# An antibody Fv against ribosomal protein uL23

An arginine on a loop of uL23, a large ribosomal subunit protein from Pseudomonadota, is the landmark of this site. The starting antibody surrounds it with both CDR3 loops, while its heavy chain also covers leucines on two helices.

Target: MKQERLLQILLEPVVTEKSTYVAEAGNQAVFKVCRDATKSEIKAAVESLFSVRVLDVNVVNLKGKMKRHGRFYGRRNGSRKAYVRLSEDSRIELSVNP

Starting Fv: VH: EVQLVESGGGLVQPGGSLRLSCAASGFTLSNYYIHWVRQAPGKGLEWVAKILAYYGNTYYADSVKGRFTISADTSKNTAYLQMNSLRAEDTAVYYCSREDISNPDYPLDYWGQGTLVTVSS VL: DIQMTQSPSSLSASVGDRVTITCRASQDINNYLAWYQQKPGKAPKLLIYSASTLQSGVPSRFSGSRSGTDFTLTISSLQPEDFATYYCQQGYRLPSATFGQGTKVEIK

The two are predicted to dock like this:
């Protein structure tokens, strides 16, 4: 996988009450990823970018929400999330306070 | 051509401070982990710290945590090591090196020439 | 913590000799091991990564192998420019990069 692609796989961390619980309970991290990212690409990106070892990757595709903008309605682009389980020796520090 | 050039080494008293620079050319520094690795006179290599400036990730060896700070200025394509509270055991040649993040074992494929830091009364 | 133990700590050899250096990891590191060459007064140079893959521009007389947690660097026919200190480095247990203590190869 090319360096440029690897840097573009992870869009942002997902920091919610649920993702915080998963991080503490199961040593997982949650990221928004690009829509065409494969599990193997996500594993490689997380391992290299955060200096960790990944045991498992689960992905979820989410439909965009309908949004009102003045008198118009539009659907936002959907998103792809990855639940990444880390080895017991690994931690990723994610900020919970934006 | 990929190049790394360290600077900022010198003689300093215990408890003093120095800032080392690692100027990169031939690649975009922020896209790679940049490491500091040191070597005391006549001794082996010791990893010190690394940074991936694209995400702002930093990591430190236990022996330098709280005393050293690694940083980068992407506009200057340069990484820095701020060394505070220096001790005699910090005396070493300090190398910066580049990690290839596309390889799963993360080899250090390019190294600078090193800069000597001497901590002596 | 992973410890990387090199042996021998030093050796003397003649031009043309087959030289073997070993590095043992204290736990499984897969094939995530690199070898570096360092000449006096110079920075280390990457020779081998992924236990056995030669870095571009490295002569074919260098080779690496793995048996479990034991890793071997071999120089099939030692050349004058190969007198140096060699380091192994594990790349499995992150974020730190753990080096072996080094093996010095000297002229007999």
């Amino acid at each position: 996988m090319k360096q440029e692609r690897l840097l573009q796989i992870l869009l942002e961390p997902v920091v919610t009450e649920k993702s915080t619980y998963v991080a503490e309970a199961g040593n997982q991290a949650v990221f928004k990823v690009c829509r065409d990212a494969t599990k193997s690409e996500i594993k490689a990106a997380v391992e290299s970018l955060f200096s960790v070892r990944v045991l498992d990757v689960n992905v979820v595709n989410l439909k965009g929400k309908m949004k009102r903008h003045g008198r118009f309605y539009g659907r936002r682009n959907g998103s792809r999330k990855a639940y990444v389980r880390l080895s017991e020796d690994s931690r990723i520090e994610l900020s919970v306070n934006p | 051509e990929v190049q790394l050039v360290e600077s900022g080494g010198g003689l300093v008293q215990p408890g003093g401070s120095l800032r080392l620079s690692c100027a990169a050319s031939g690649f975009t520094l922020s896209n790679y982990y940049i490491h500091w690795v040191r070597q005391a006179p006549g001794k082996g290599l010791e990893w010190v710290a690394k940074i991936l400036a694209y995400y702002g990730n930093t990591y430190y060896a236990d022996s330098v945590k709280g005393r050293f700070t690694i940083s980068a200025d992407t506009s200057k394509n340069t990484a820095y090591l701020q060394m505070n509270s220096l001790r005699a055991e910090d005396t070493a040649v300090y190398y910066c090196s580049r990690e290839d993040i596309s390889n799963p074992d993360y080899p250090l494929d390019y190294w600078g020439q090193g800069t000597l830091v001497t901590v002596s009364s | 913590d992973i410890q990387m133990t090199q042996s021998p700590s030093s050796l003397s050899a003649s031009v043309g000799d087959r030289v073997t250096i070993t590095c043992r990891a204290s736990q499984d590191i897969n094939n995530y091991l690199a070898w570096y060459q360092q000449k006096p007064g110079k920075a280390p140079k990457l020779l081998i990564y992924s236990a056995s893959t030669l870095q571009s521009g490295v002569p074919s007389r260098f080779s690496g192998s793995r048996s479990g947690t034991d890793f071997t660097l071999t120089i099939s026919s030692l050349q004058p420019e190969d007198f140096a200190t060699y380091y192994c480095q594990q790349g499995y247990r992150l974020p730190s990069a753990t080096f072996g203590q080094g093996t010095k190869v000297e002229i007999k």

Binder residues are marked VH or VL, and unmarked residues belong to the target. Numbering is sequential along each chain. Structures and outcomes alike come from comparing computed models, with nothing measured. Each mutant is made from, and compared with, the template, which is the best design so far.

## The CDR3 loops

VH S102A changes a serine that grazes M1 and L6, and VH Y106L replaces a tyrosine that rests on S48 and hydrogen-bonds to its backbone. The mutant scores above the starting Fv and becomes the template. The alanine only brushes M1, the leucine keeps the S48 contact without the bond, and VL L94 now reaches R53. That bond seems dispensable, though neither mutation can be credited alone.

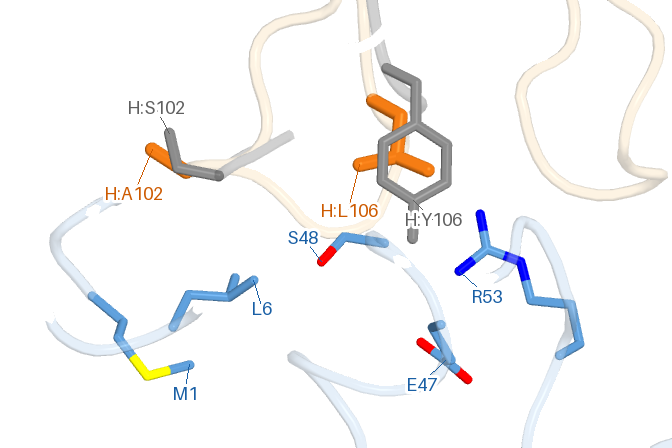
VH Y106L and S102A near M1, L6, S48 and R53, with old side chains gray, new ones orange and target residues blue. Only one of the repeated predictions is pictured each time, with dashes for its possible hydrogen bonds; the text counts only contacts that most of the models share.

VL Y92F removes the hydroxyl from a tyrosine that lies against R53 and bonds to it through the backbone. The ranking hardly moves, and the template stays. Phenylalanine preserves both interactions, so the hydroxyl probably contributes little.

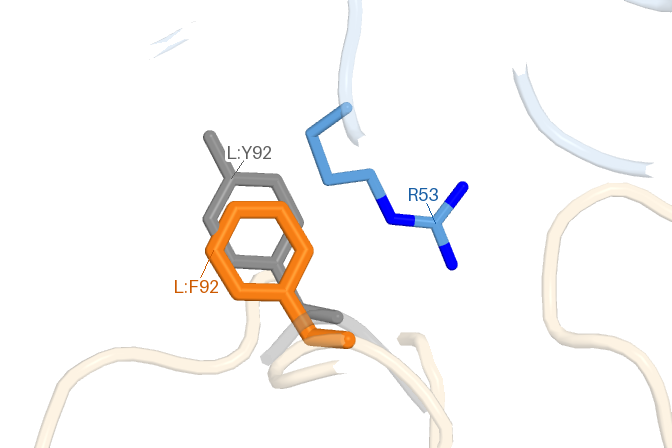
VL Y92F beside R53.

VL Y92V shrinks the same residue, while VL P95L replaces a proline at the edge of S51. This pair ranks far worse, and the model cannot place it reliably. Losing the ring against R53 may matter, as may altering the loop's shape.

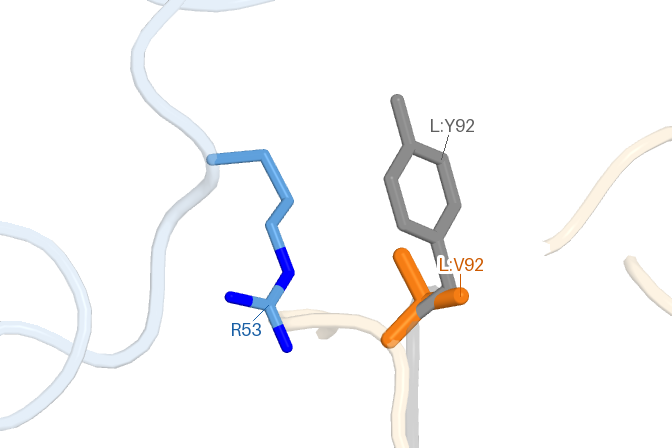
VL Y92V near R53, laid onto the template's pose.

VH I101V shortens a side chain touching Q3 and L6, and VL L94G removes one that spans S51, V52 and R53. The modelled interaction gets weaker. Valine touches L6 and L49 and makes a backbone bond to S48, but glycine only skims S51. R53 also loses VH P104 and VL Y32 as partners, suggesting a looser fit on that side.

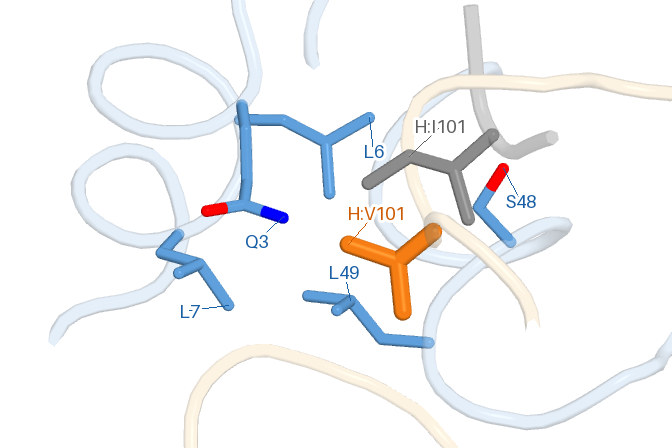
VH I101V among Q3, L6, L7, S48 and L49.

## CDR-H1, CDR-H2 and the light-chain rim

VH N31T alters a residue that touches Q3 and L7, with a backbone bond to Q3. It comes with VL Y32F, at a ring against R53, and VL P95G, near S51. Together they are predicted to be very damaging. No dependable pose emerges; glycine might make CDR-L3 too flexible, but the three effects cannot be separated.

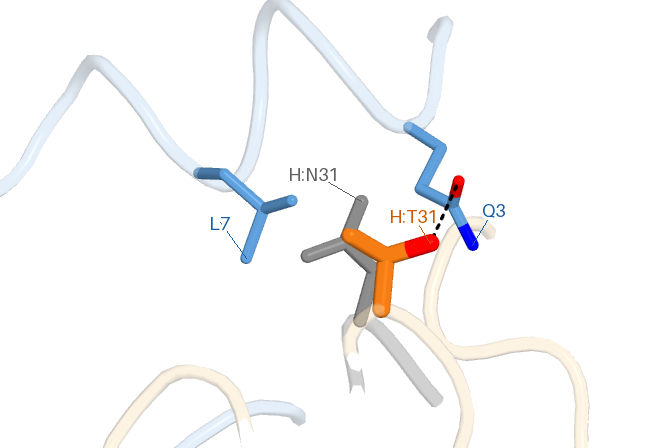
VH N31T near Q3 and L7.

VH Y59L replaces a tyrosine that hydrogen-bonds to the F50 backbone and leans on S51. The mutant scores below the template. Leucine makes no such bond and scarcely reaches S51. As this is the only mutation, the tyrosine's reach and hydroxyl are the likely missing ingredients.

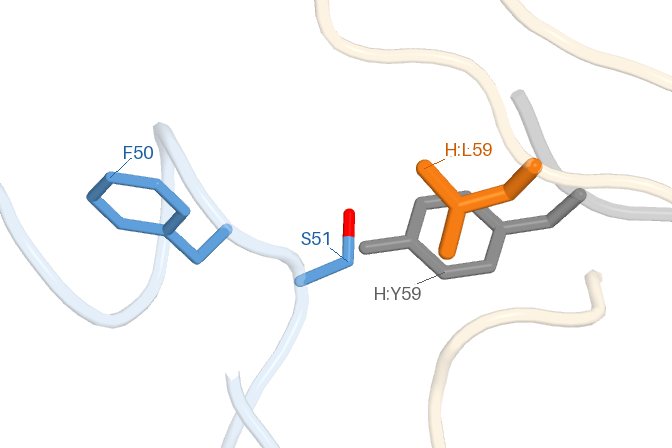
VH Y59L beside F50 and S51.

VH Y32R puts a charge in place of a ring against Q3, and VH Y33F changes a tyrosine that touches L49 and bonds to its backbone. This mutant ranks far worse, with no trustworthy pose. Phenylalanine cannot supply the hydroxyl bond, a plausible cost, though the arginine could also be responsible.

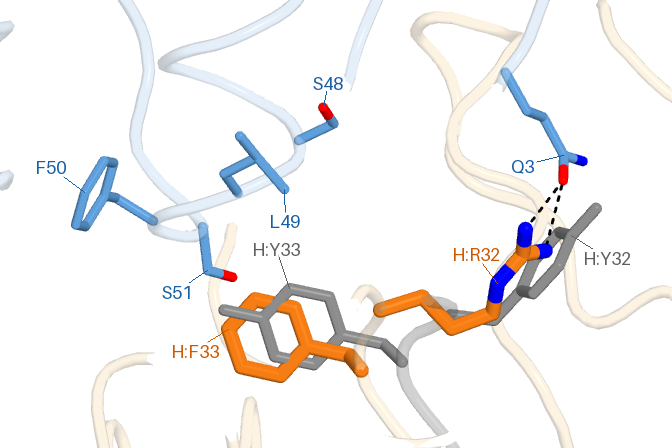
VH Y33F and Y32R with Q3 and the S48–S51 stretch.

## CDR-H3 and its neighbours

VH E99W enlarges a residue with no lasting target contact, and VH L106H replaces the leucine against S48. The pair is predicted to be tolerated, without a gain, so the template is unchanged. Neither new side chain engages the target steadily, and the VH P104 bond to R53 disappears. These positions appear fairly permissive.

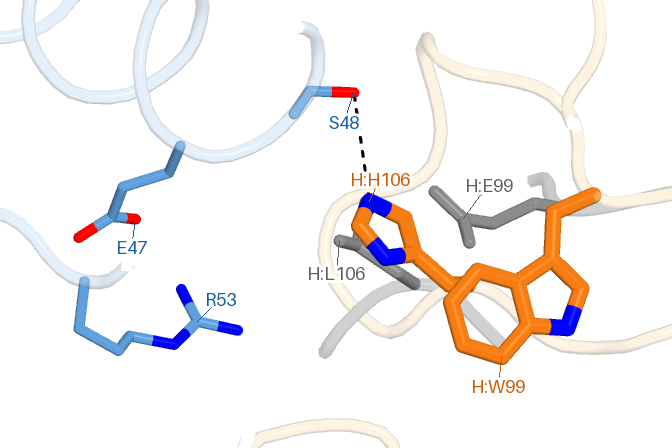
VH L106H and E99W near E47, S48 and R53.

VH K50L removes a lysine that hydrogen-bonds to S51, while VH I101L rebranches the side chain against Q3 and L6. The mutant falls far below the template, and its placement is uncertain. Leaving S51 without that polar partner may be costly, or leucine may fit the helix poorly.

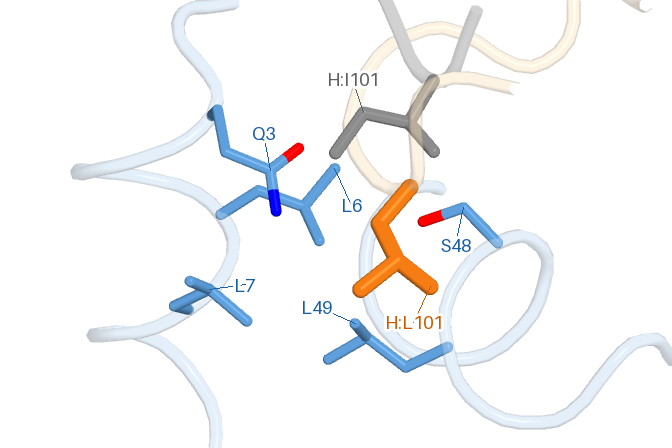
VH I101L near Q3, L6, L7 and L49, laid onto the template's pose.

## CDR-L3 and CDR-H2 around L49, F50 and S51

VL A97L enlarges a residue that has no steady contact with the target. The mutant is predicted to bind more tightly and becomes the template. Leucine makes no steady contact either. VH A102 now touches Q3, but it also does so in mutants that rank worse, so the contacts do not explain the gain.

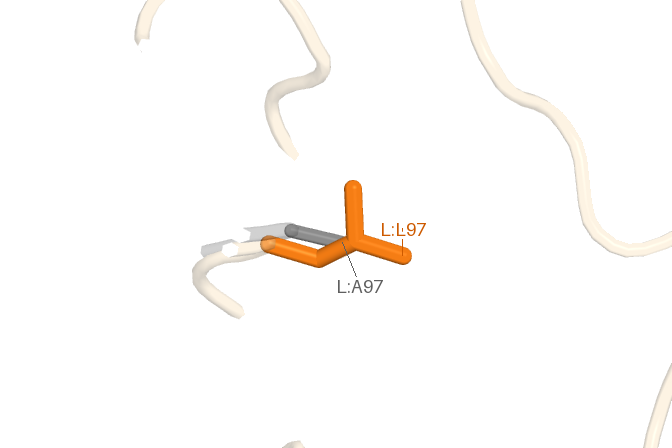
VL A97L, with no target residue close enough to be drawn.

VH N31T returns, at the residue whose backbone bonds to Q3. It is joined by VH Y55K, at a ring against L49, and VL P95R, at the proline grazing S51. The modelled interaction gets stronger, and all three are carried forward. Threonine adds a side-chain bond to Q3, and lysine lies along L49 and F50. Arginine touches S51, bonds to the backbones of F50, S51 and R91, and forms a salt bridge with E93. Its long, donor-rich side chain offers what leucine and glycine could not, making it a likely but unisolated contributor.

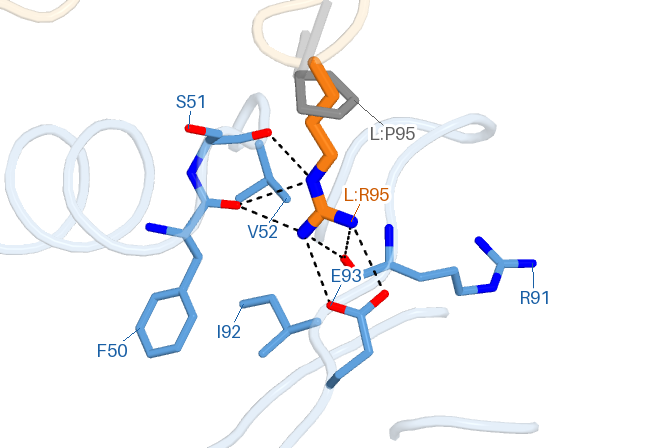
VL P95R with F50, S51, R91 and E93.

VH A53P changes a residue without steady target contact, and VH K55N shortens the lysine along L49 and F50. The pair is predicted to be advantageous and forms the new template. Asparagine bonds to the L49 backbone, and VH L52 and VH L106 settle against L49 and S48. Proline remains out of contact but may stiffen CDR-H2. The gain comes despite VL R95 losing its salt bridge to E93.

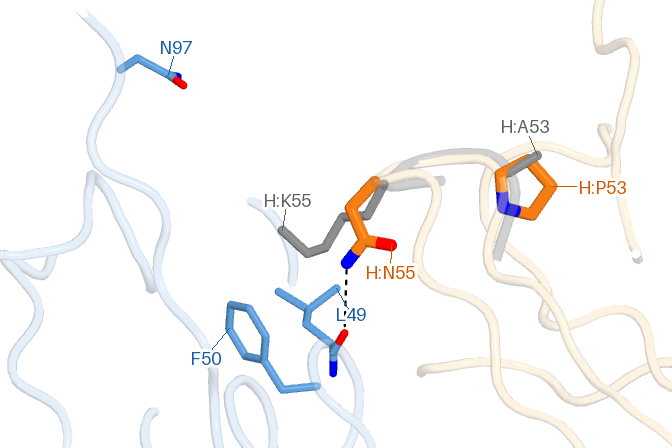
VH K55N and A53P near L49, F50 and N97.

VH Y32G removes the ring against Q3, VL R93N replaces the salt-bridge partner of D89, and VL L94T changes the leucine across S51 and R53. The mutant is predicted to bind more weakly. Threonine hydrogen-bonds to S51, but the other two positions lose their contacts, and VH Y33 loses its bonds to L49 and S51. The new bonds apparently do not repay these losses.

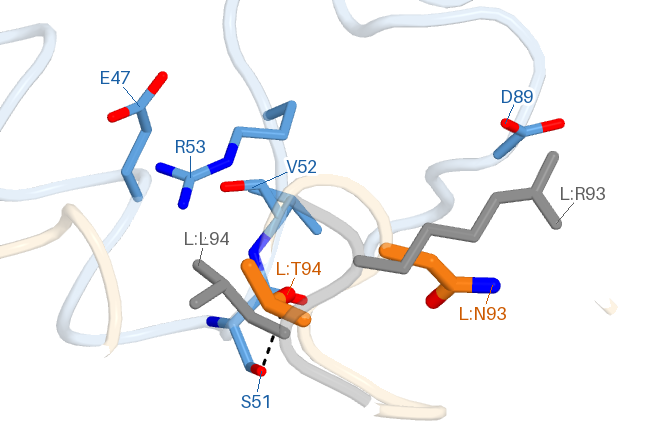
VL L94T and R93N with S51, V52, R53 and D89.

VH L52R puts a charge where leucine meets L49, and VL G91N adds a side chain to a glycine whose backbone bonds to R53. This mutant scores far below the template. The R53 bond survives, but the arginine and VH N55 leave L49 for the backbones of P98 and N97. Contacts with Q3 and L7 are lost too. The pose seems to shift, perhaps because arginine suits the hydrophobic L49 patch poorly.

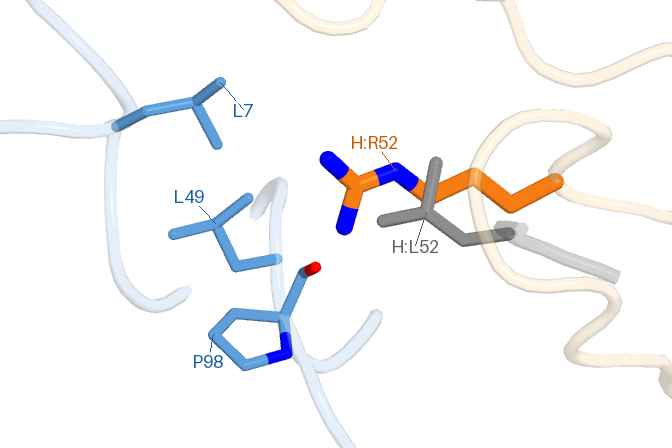
VH L52R with L7, L49 and P98.

VH L52F enlarges that same leucine against L49, while VH Y59F removes the hydroxyl that bonds to the F50 backbone. The pair ranks worse. VH F52 still touches L49, but VH F59 only brushes F50 and S51. Both replacements of VH Y59 lose the bond and score lower, which points to the hydroxyl, although VH L52F may share the cost.

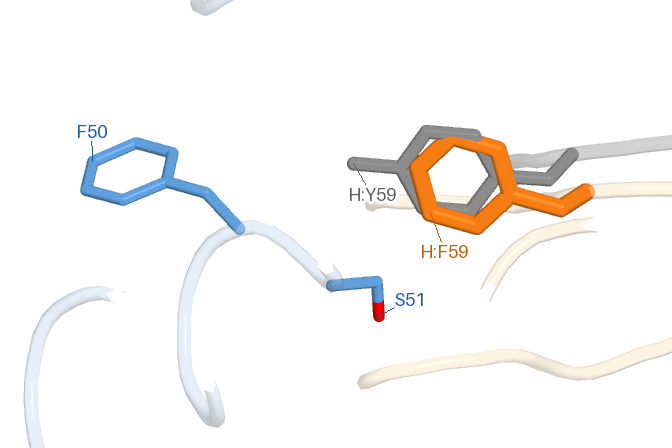
VH Y59F beside F50 and S51.

## What the target wants

The best design carries VH N31T, A53P, Y55N, S102A and Y106L, with VL P95R and A97L. It ranks far better than the start, and its predicted interface is confident.

Final Fv: VH: EVQLVESGGGLVQPGGSLRLSCAASGFTLSTYYIHWVRQAPGKGLEWVAKILPYNGNTYYADSVKGRFTISADTSKNTAYLQMNSLRAEDTAVYYCSREDIANPDLPLDYWGQGTLVTVSS VL: DIQMTQSPSSLSASVGDRVTITCRASQDINNYLAWYQQKPGKAPKLLIYSASTLQSGVPSRFSGSRSGTDFTLTISSLQPEDFATYYCQQGYRLRSLTFGQGTKVEIK

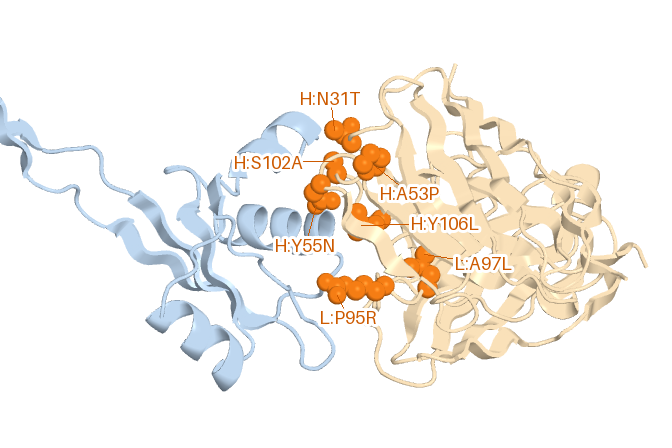
The final complex, with the target pale blue, the binder pale orange and side chains that differ from the start as orange spheres.

The predictions favor hydrogen-bond donors along S48–S51, where the target offers its backbone and a serine hydroxyl. VH Y33, VH K50, VH N55, VH N57, VH Y59 and VL R95 supply them. The helical leucines suit hydrophobic partners: VH L52 at L49, VH Y54 at L7, and VH I101 across L6 and L7. Q3 takes a ring from VH Y32 and bonds from VH T31 and VH D100.

At R53, the models favor backbone bonds from VL G91 and VL Y92, an aromatic ring at VL 92, and contact from VL Y32 and VL L94. Nearby, VL R93 pairs with D89.

The clearest thing to avoid is losing tyrosine at VH 59. Combined mutations also argue, less directly, against removing donors at VH 33 or VH 50, placing a charge at VH 52, replacing VH I101, or trimming VL Y92 and VL L94.